Substitutions in a minibinder against a carrier domain-containing protein

The target is a carrier domain-containing protein, and the sequence used here may be just one domain of it.

Target sequence: MTSTDLAAEIHEYIVATFLDGEDGEDLTHDYDLIASGVIDSLGLVRMVSHIGRLYELPVDDLDFGPDDFRSIAAITAFIGANSRALAA

The site covers the target's Asp40, the helical stretch from Ser41 to Ser49, and a second patch from Val59 to Arg70. The binder is a 74-residue minibinder with three helices.

Starting design: SEEEEEKYEELAEKKKKILEKMIEEGSDEVIEEFKEILREYFGDDISERLLELGIEALKEELRRMEEALRKAQQ

Predicted complex (target, then binder):
């Protein structure tokens, strides 16, 4: 899976989960999802739980904070660096 | 599912009230209330790292609300 394909998957998830399928075209990959309120504290845990299962991230062994998930670009980079499913 | 979304929205409303309490009282007791919301939605076996992430994000959310209030009073 390429980083472009991964970013597209994350974009689709965010639009479906946090924007009710609307206005996804406004989301650039550097848009601050946390400061904008698109993803709040509860939503952040929801998303990281989801991607942790889907991409097999070893969340108990990783050091991370909100900044690692602040934008589509950040989320994509975090998954690419830490995913056991993609590291084959 | 529609049931999971309804539960999520109910818990999101409870979280909003926790933030209001944190502004008024500044109490660590409300952090434990937020942890219970996370356990209720994600299960009692939720990762400690995810709990810590949620608390950190909640505190950042609070700081943004306080800053917005300060600017609105200028």
């Amino acid at each position: 899976m390429t980083s472009t394909d991964l970013a597209a998957e994350i974009h689709e998830y965010i639009v479906a989960t946090f924007l009710d399928g609307e206005d996804g075209e406004d989301l650039t990959h550097d848009y601050d999802l946390i400061a904008s309120g698109v993803i709040d504290s509860l939503g952040l845990v929801r998303m990281v739980s989801h991607i942790g299962r889907l991409y097999e991230l070893p969340v108990d062994d990783l050091d991370f904070g909100p900044d690692d998930f602040r934008s589509i670009a950040a989320i994509t980079a975090f998954i690419g660096a830490n995913s056991r499913a993609l590291a084959a | 599912s529609e049931e999971e979304e309804e539960k999520y929205e109910e818990l999101a409303e409870k979280k909003k009230k926790i933030l209001e309490k944190m502004i008024e009282e500044g109490s660590d007791e409300v952090i434990e209330e937020f942890k219970e919301i996370l356990r209720e939605y994600f299960g009692d076996d939720i990762s400690e790292r995810l709990l810590e992430l949620g608390i950190e994000a909640l505190k950042e959310e609070l700081r943004r609300m306080e800053e917005a209030l300060r600017k609105a009073q200028q």

All structures and binding effects described here are computed, not measured.

1. Changing glutamate 61 to tyrosine gives a form predicted to perform far worse than the starting design. In the binder's third helix, Glu61 hydrogen-bonds to the side chain and backbone of the target's Ser41, despite the like charge of nearby target Asp40. Tyrosine makes no steady contact, so those bonds seem to outweigh any repulsion.

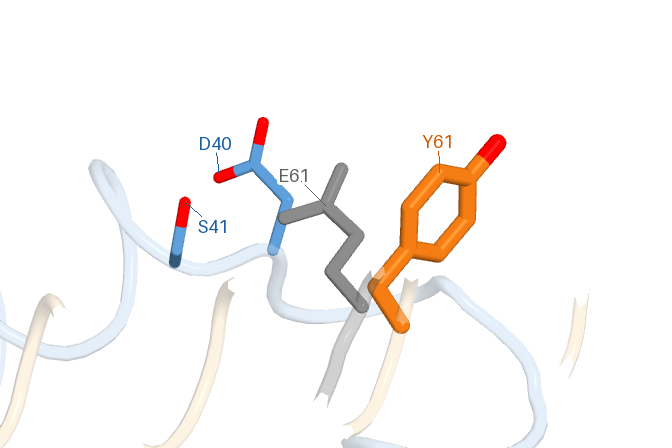
Glutamate 61 to tyrosine near target Asp40 and Ser41, with the old side chain gray, the new one orange and target residues blue. Throughout, dashed lines are the polar contacts of just the one model drawn; some don't hold up in repeat predictions, and the text doesn't count them.

2. By the model's reckoning, the alanine 12 to glutamate variant is about as good a binder as the starting design, which stays. This first-helix position goes from grazing the target's Leu42 to packing against it, but brings a negative charge near target Asp40. Binder Lys15 also loses its hydrogen bond to target Ser41. Gains and losses may cancel.

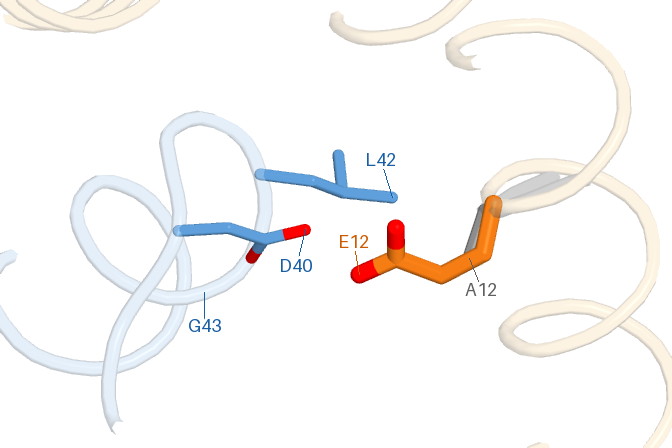
Alanine 12 to glutamate, with target Asp40, Leu42 and Gly43.

3. The phenylalanine 34 to threonine variant is predicted to bind less avidly than the starting design. From the second helix, the ring rests on the target's Ser41, which the smaller threonine apparently cannot reach. Binder Leu38 also loses touch with target Val45.

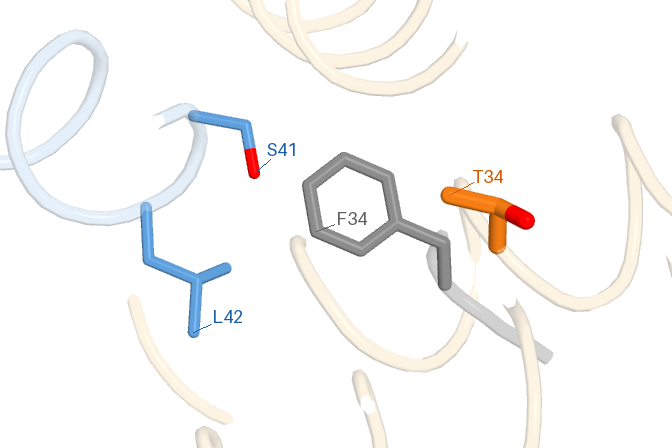
Phenylalanine 34 to threonine, with target Ser41 and Leu42.

4. Once phenylalanine 42 is changed to leucine, the modelled interaction is strengthened, and this becomes the best design so far. The second-helix leucine still packs against the target's Val45 and Arg46 but gives up Ser49. Binder Glu4 takes over from Glu5 in a salt bridge to target Arg46, and binder Tyr8 shifts toward target Asp40. The smaller side chain may let the first helix settle more favorably.

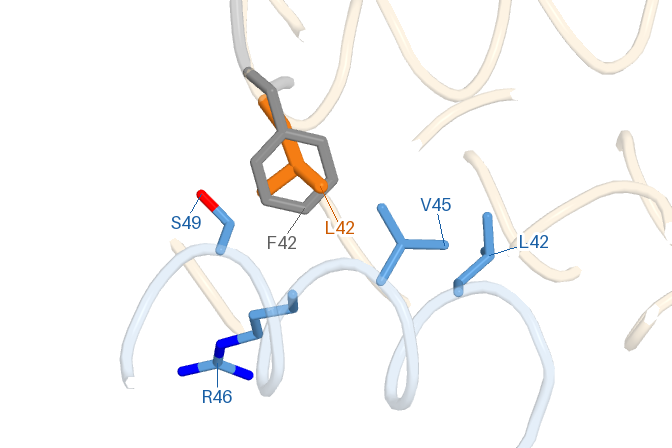
Phenylalanine 42 to leucine, with target Leu42, Val45, Arg46 and Ser49.

5. Changing leucine 11 to alanine gives a form predicted to perform better than the best design so far, so it is carried forward along with binder Leu42. This first-helix leucine hardly touches the target's Leu42, whereas alanine packs against it. Binder Tyr8 leaves target Asp40 for Gly43 and Arg46, and binder Phe34 regains target Ser41. Less bulk probably allows a closer fit.

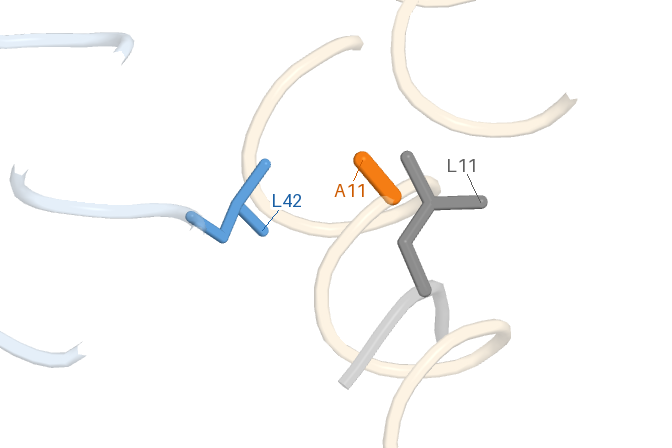
Leucine 11 to alanine, with target Leu42.

6. By the model's reckoning, the leucine 53 to glycine variant is a far weaker binder than the best design so far. From the third helix, Leu53 fills a largely hydrophobic patch formed by the target's Leu44, Val48, Phe64, Gly65, Pro66 and Phe69. Glycine has no side chain to put there and may also loosen the helix. The model cannot place this variant reliably on the target.

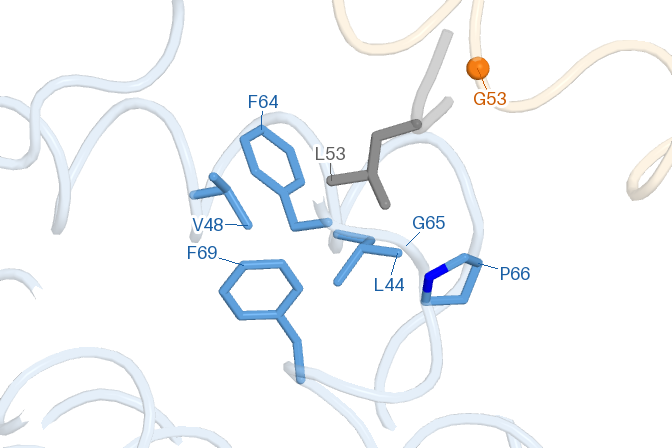
Leucine 53 to glycine, overlaid on the earlier design's pose, with target Leu44, Val48, Phe64, Gly65, Pro66 and Phe69.

7. The glutamate 61 to valine variant is predicted to bind much less avidly than the best design so far. Valine cannot hydrogen-bond to the target's Ser41 through its side chain and keeps no stable contact. With both a large and a small replacement faring badly, the missing carboxylate is a likelier cause than size alone.

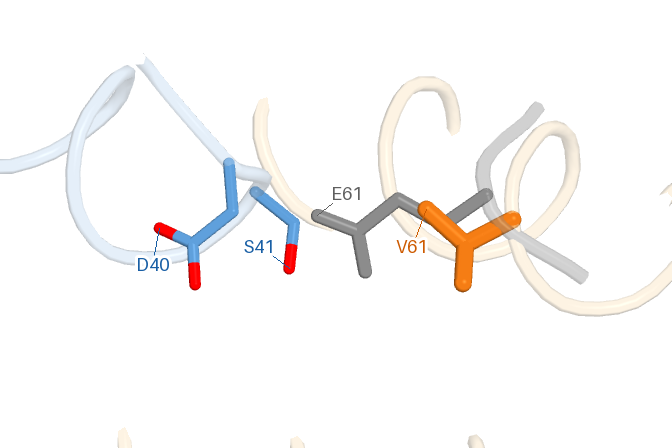
Glutamate 61 to valine, with target Asp40 and Ser41.

8. Once arginine 64 is changed to methionine, the computed interaction is weaker than in the best design so far. This third-helix arginine packs against the target's Ala35 while sitting near the like-charged target Arg70. Methionine removes that charge but only brushes Ala35, so the packing may matter more than the repulsion.

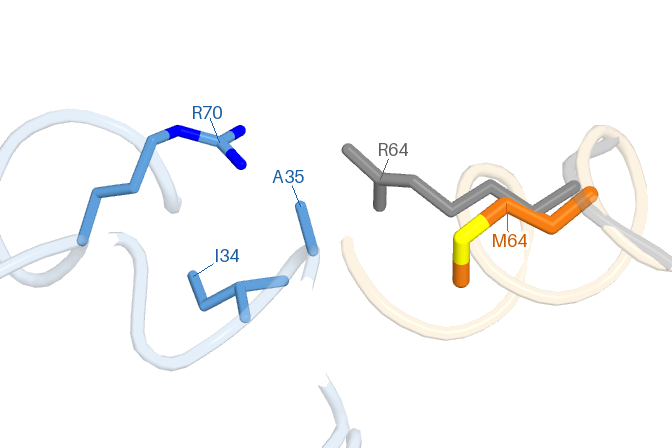
Arginine 64 to methionine, with target Ile34, Ala35 and Arg70.

9. With glutamate 4 changed to glutamine, the design is predicted to perform worse than the best design so far. The first helix's salt bridge to the target's Arg46 becomes a hydrogen bond from a neutral amide, presumably a weaker link. Binder Tyr8 also moves from target Gly43 and Arg46 to Asp40, and binder Phe34 leaves target Ser41.

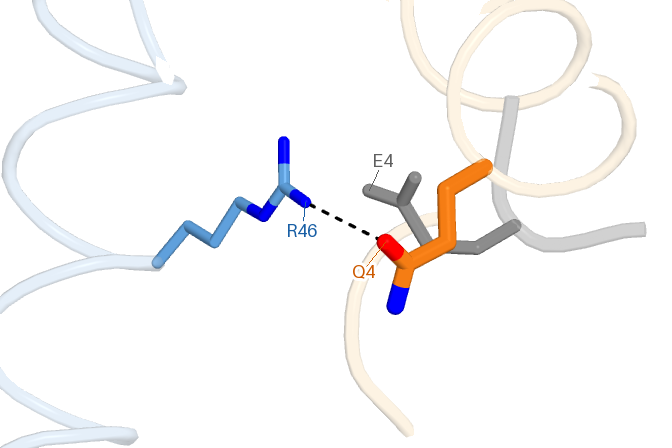
Glutamate 4 to glutamine at target Arg46, with the old binder overlaid on the new pose.

10. The model rates the leucine 58 to methionine variant a far weaker binder than the best design so far. Either residue only grazes the target's Ser41 from the third helix, so direct contacts don't explain the drop. Binder Tyr8 and Phe34 shift as in variant 9, which may reflect disturbed packing within the binder.

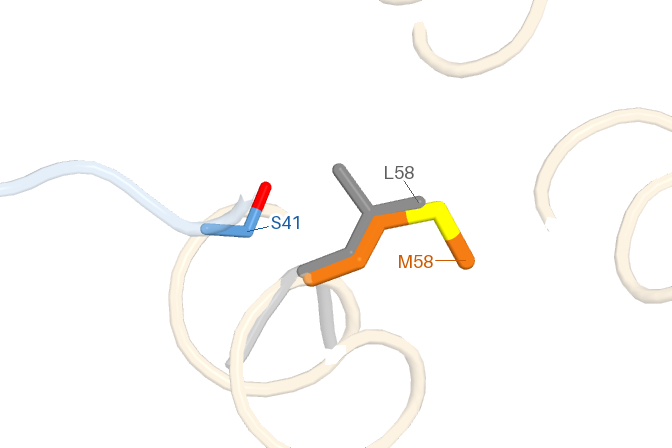
Leucine 58 to methionine, with target Ser41.

11. The lysine 15 to glycine variant is expected to bind much less avidly than the best design so far. Lysine reaches from the first helix to form a salt bridge with the target's Asp40 and a hydrogen bond with its Ser41. Glycine offers neither and tends to destabilize helices. The salt bridge from binder Glu4 to target Arg46 disappears too.

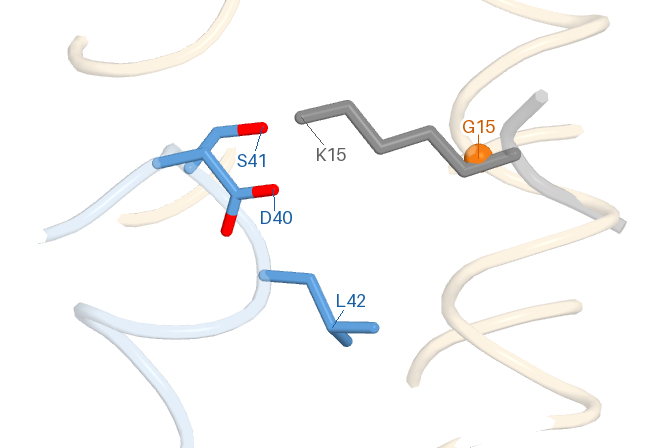
Lysine 15 to glycine, with target Asp40, Ser41 and Leu42.

12. Once glutamate 4 is changed to tyrosine, the predicted interaction is undermined relative to the best design so far. The ring packs against the target's Arg46 but cannot form a salt bridge, and binder Glu5 ends up near the like-charged target Asp20. Taken with the glutamine result, this suggests that position 4 needs its negative charge.

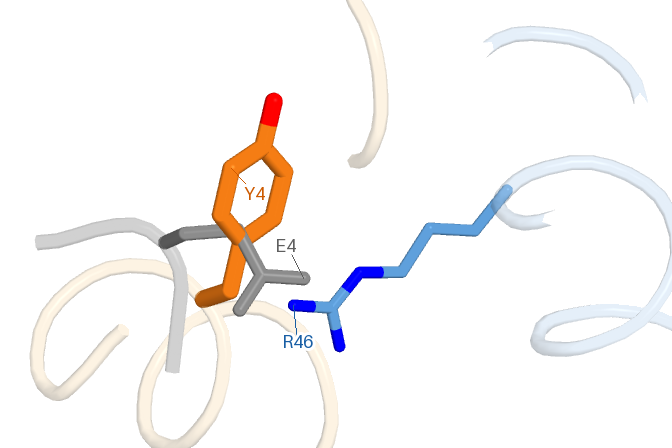
Glutamate 4 to tyrosine at target Arg46, with the old binder overlaid on the new pose.

13. Against the target, the leucine 38 to tyrosine form is predicted to perform far worse than the best design so far. This second-helix leucine packs only against the target's Val45. Tyrosine keeps that contact, adds target Ser41 and Leu42, and hydrogen-bonds to the Ser41 backbone. However, binder Phe34 loses target Ser41 and binder Tyr8 shifts again, so the ring may be crowding a tight interface.

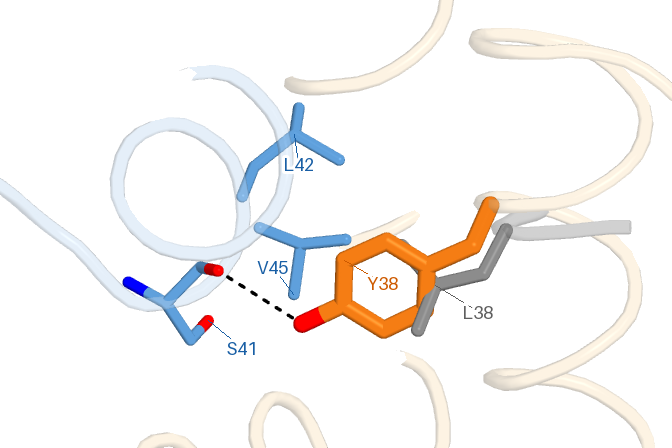
Leucine 38 to tyrosine, with target Ser41, Leu42 and Val45.

14. By the model's reckoning, the arginine 49 to isoleucine variant is a weaker binder than the best design so far. From the third helix, arginine forms a salt bridge with the target's Asp63 and hydrogen-bonds to the backbone at its Leu62 and Phe64. Isoleucine only packs against target Asp60 and Phe64, and binder Ser47 loses its hydrogen bond to that aspartate. This acidic loop seems to prefer a positively charged hydrogen-bond donor.

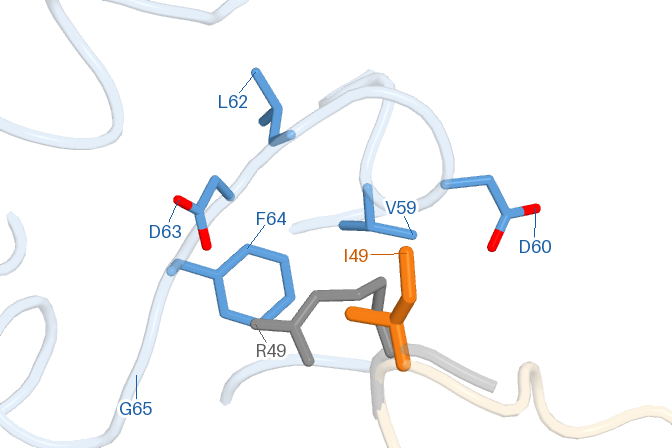
Arginine 49 to isoleucine, with target Val59, Asp60 and Leu62 through Gly65.

15. The glutamate 5 to lysine variant is predicted to bind less avidly than the best design so far. This first-helix glutamate only skims the target's Arg46, and lysine makes no lasting contact. Reversing the charge near that arginine may be unfavorable, though the direct contacts say little. Binder Tyr8 and Phe34 again shift as in variant 9.

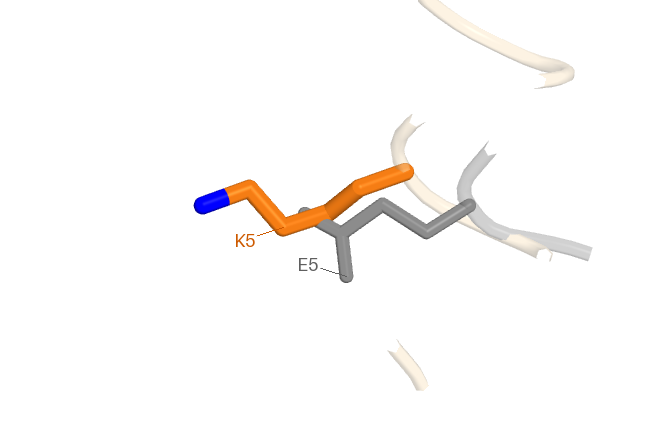
Glutamate 5 to lysine, with the old binder overlaid on the new pose and no target residue close enough to draw.

16. Once glutamate 61 is changed to aspartate, the modelled interaction is weaker than in the best design so far, though it suffers less than with valine. Aspartate keeps the hydrogen bonds to the target's Ser41 but no longer packs against its Asp40. Binder Lys15 loses its bond to target Ser41, and binder Arg64 leaves target Ala35. The carboxylate seems to suit this spot, but its shorter reach may force neighbors to adjust.

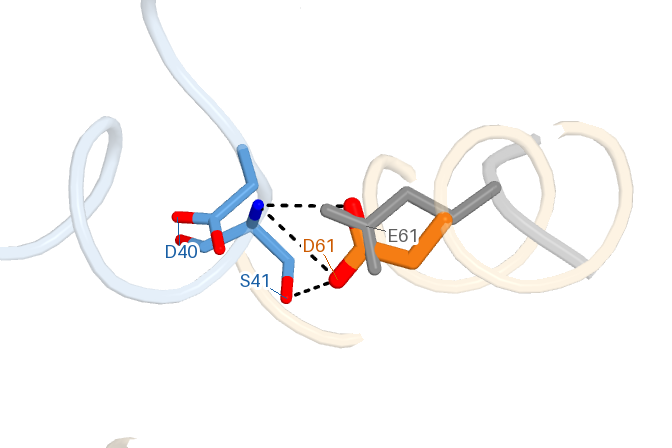
Glutamate 61 to aspartate, with target Asp40 and Ser41.

The best design overall is variant 5, which combines phenylalanine 42 to leucine with leucine 11 to alanine. It is predicted to bind far better than the starting design, and its interface is modelled with confidence.

Final design: SEEEEEKYEEAAEKKKKILEKMIEEGSDEVIEEFKEILREYLGDDISERLLELGIEALKEELRRMEEALRKAQQ

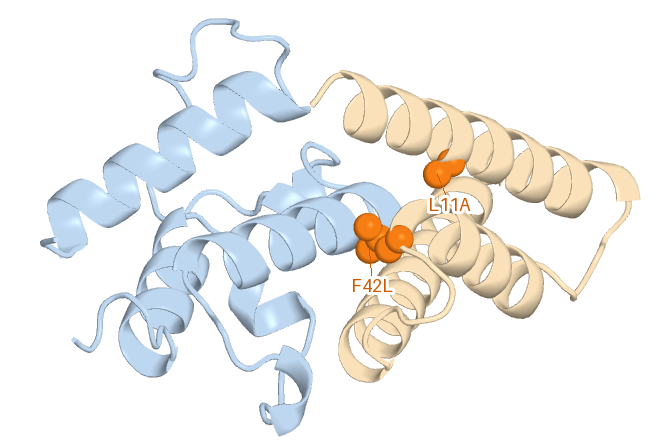
The whole final complex, with the target pale blue, the binder pale orange and the side chains that differ from the start as orange spheres.

For this target, the predictions favor a hydrophobic anchor, binder Leu53, in the patch around the target's Leu44, Val48 and Phe69. They also favor charged partners around it: binder Glu61 and Lys15 at target Ser41 and Asp40, binder Glu4 at target Arg46, and binder Arg49 at the loop holding target Asp63. Near the target's Leu42 and Val45, they prefer modest nonpolar side chains, with alanine at binder position 11 and leucine at 38 and 42. The binder's Phe34, Leu58, Arg64 and Glu5 each do better than the one alternative tried.

The predictions argue against glycine at binder positions 15 and 53, a bulky ring at 38, and a positive charge at 5. They also disfavor giving up a well-placed hydrogen bond or packing contact just to remove a nearby like charge.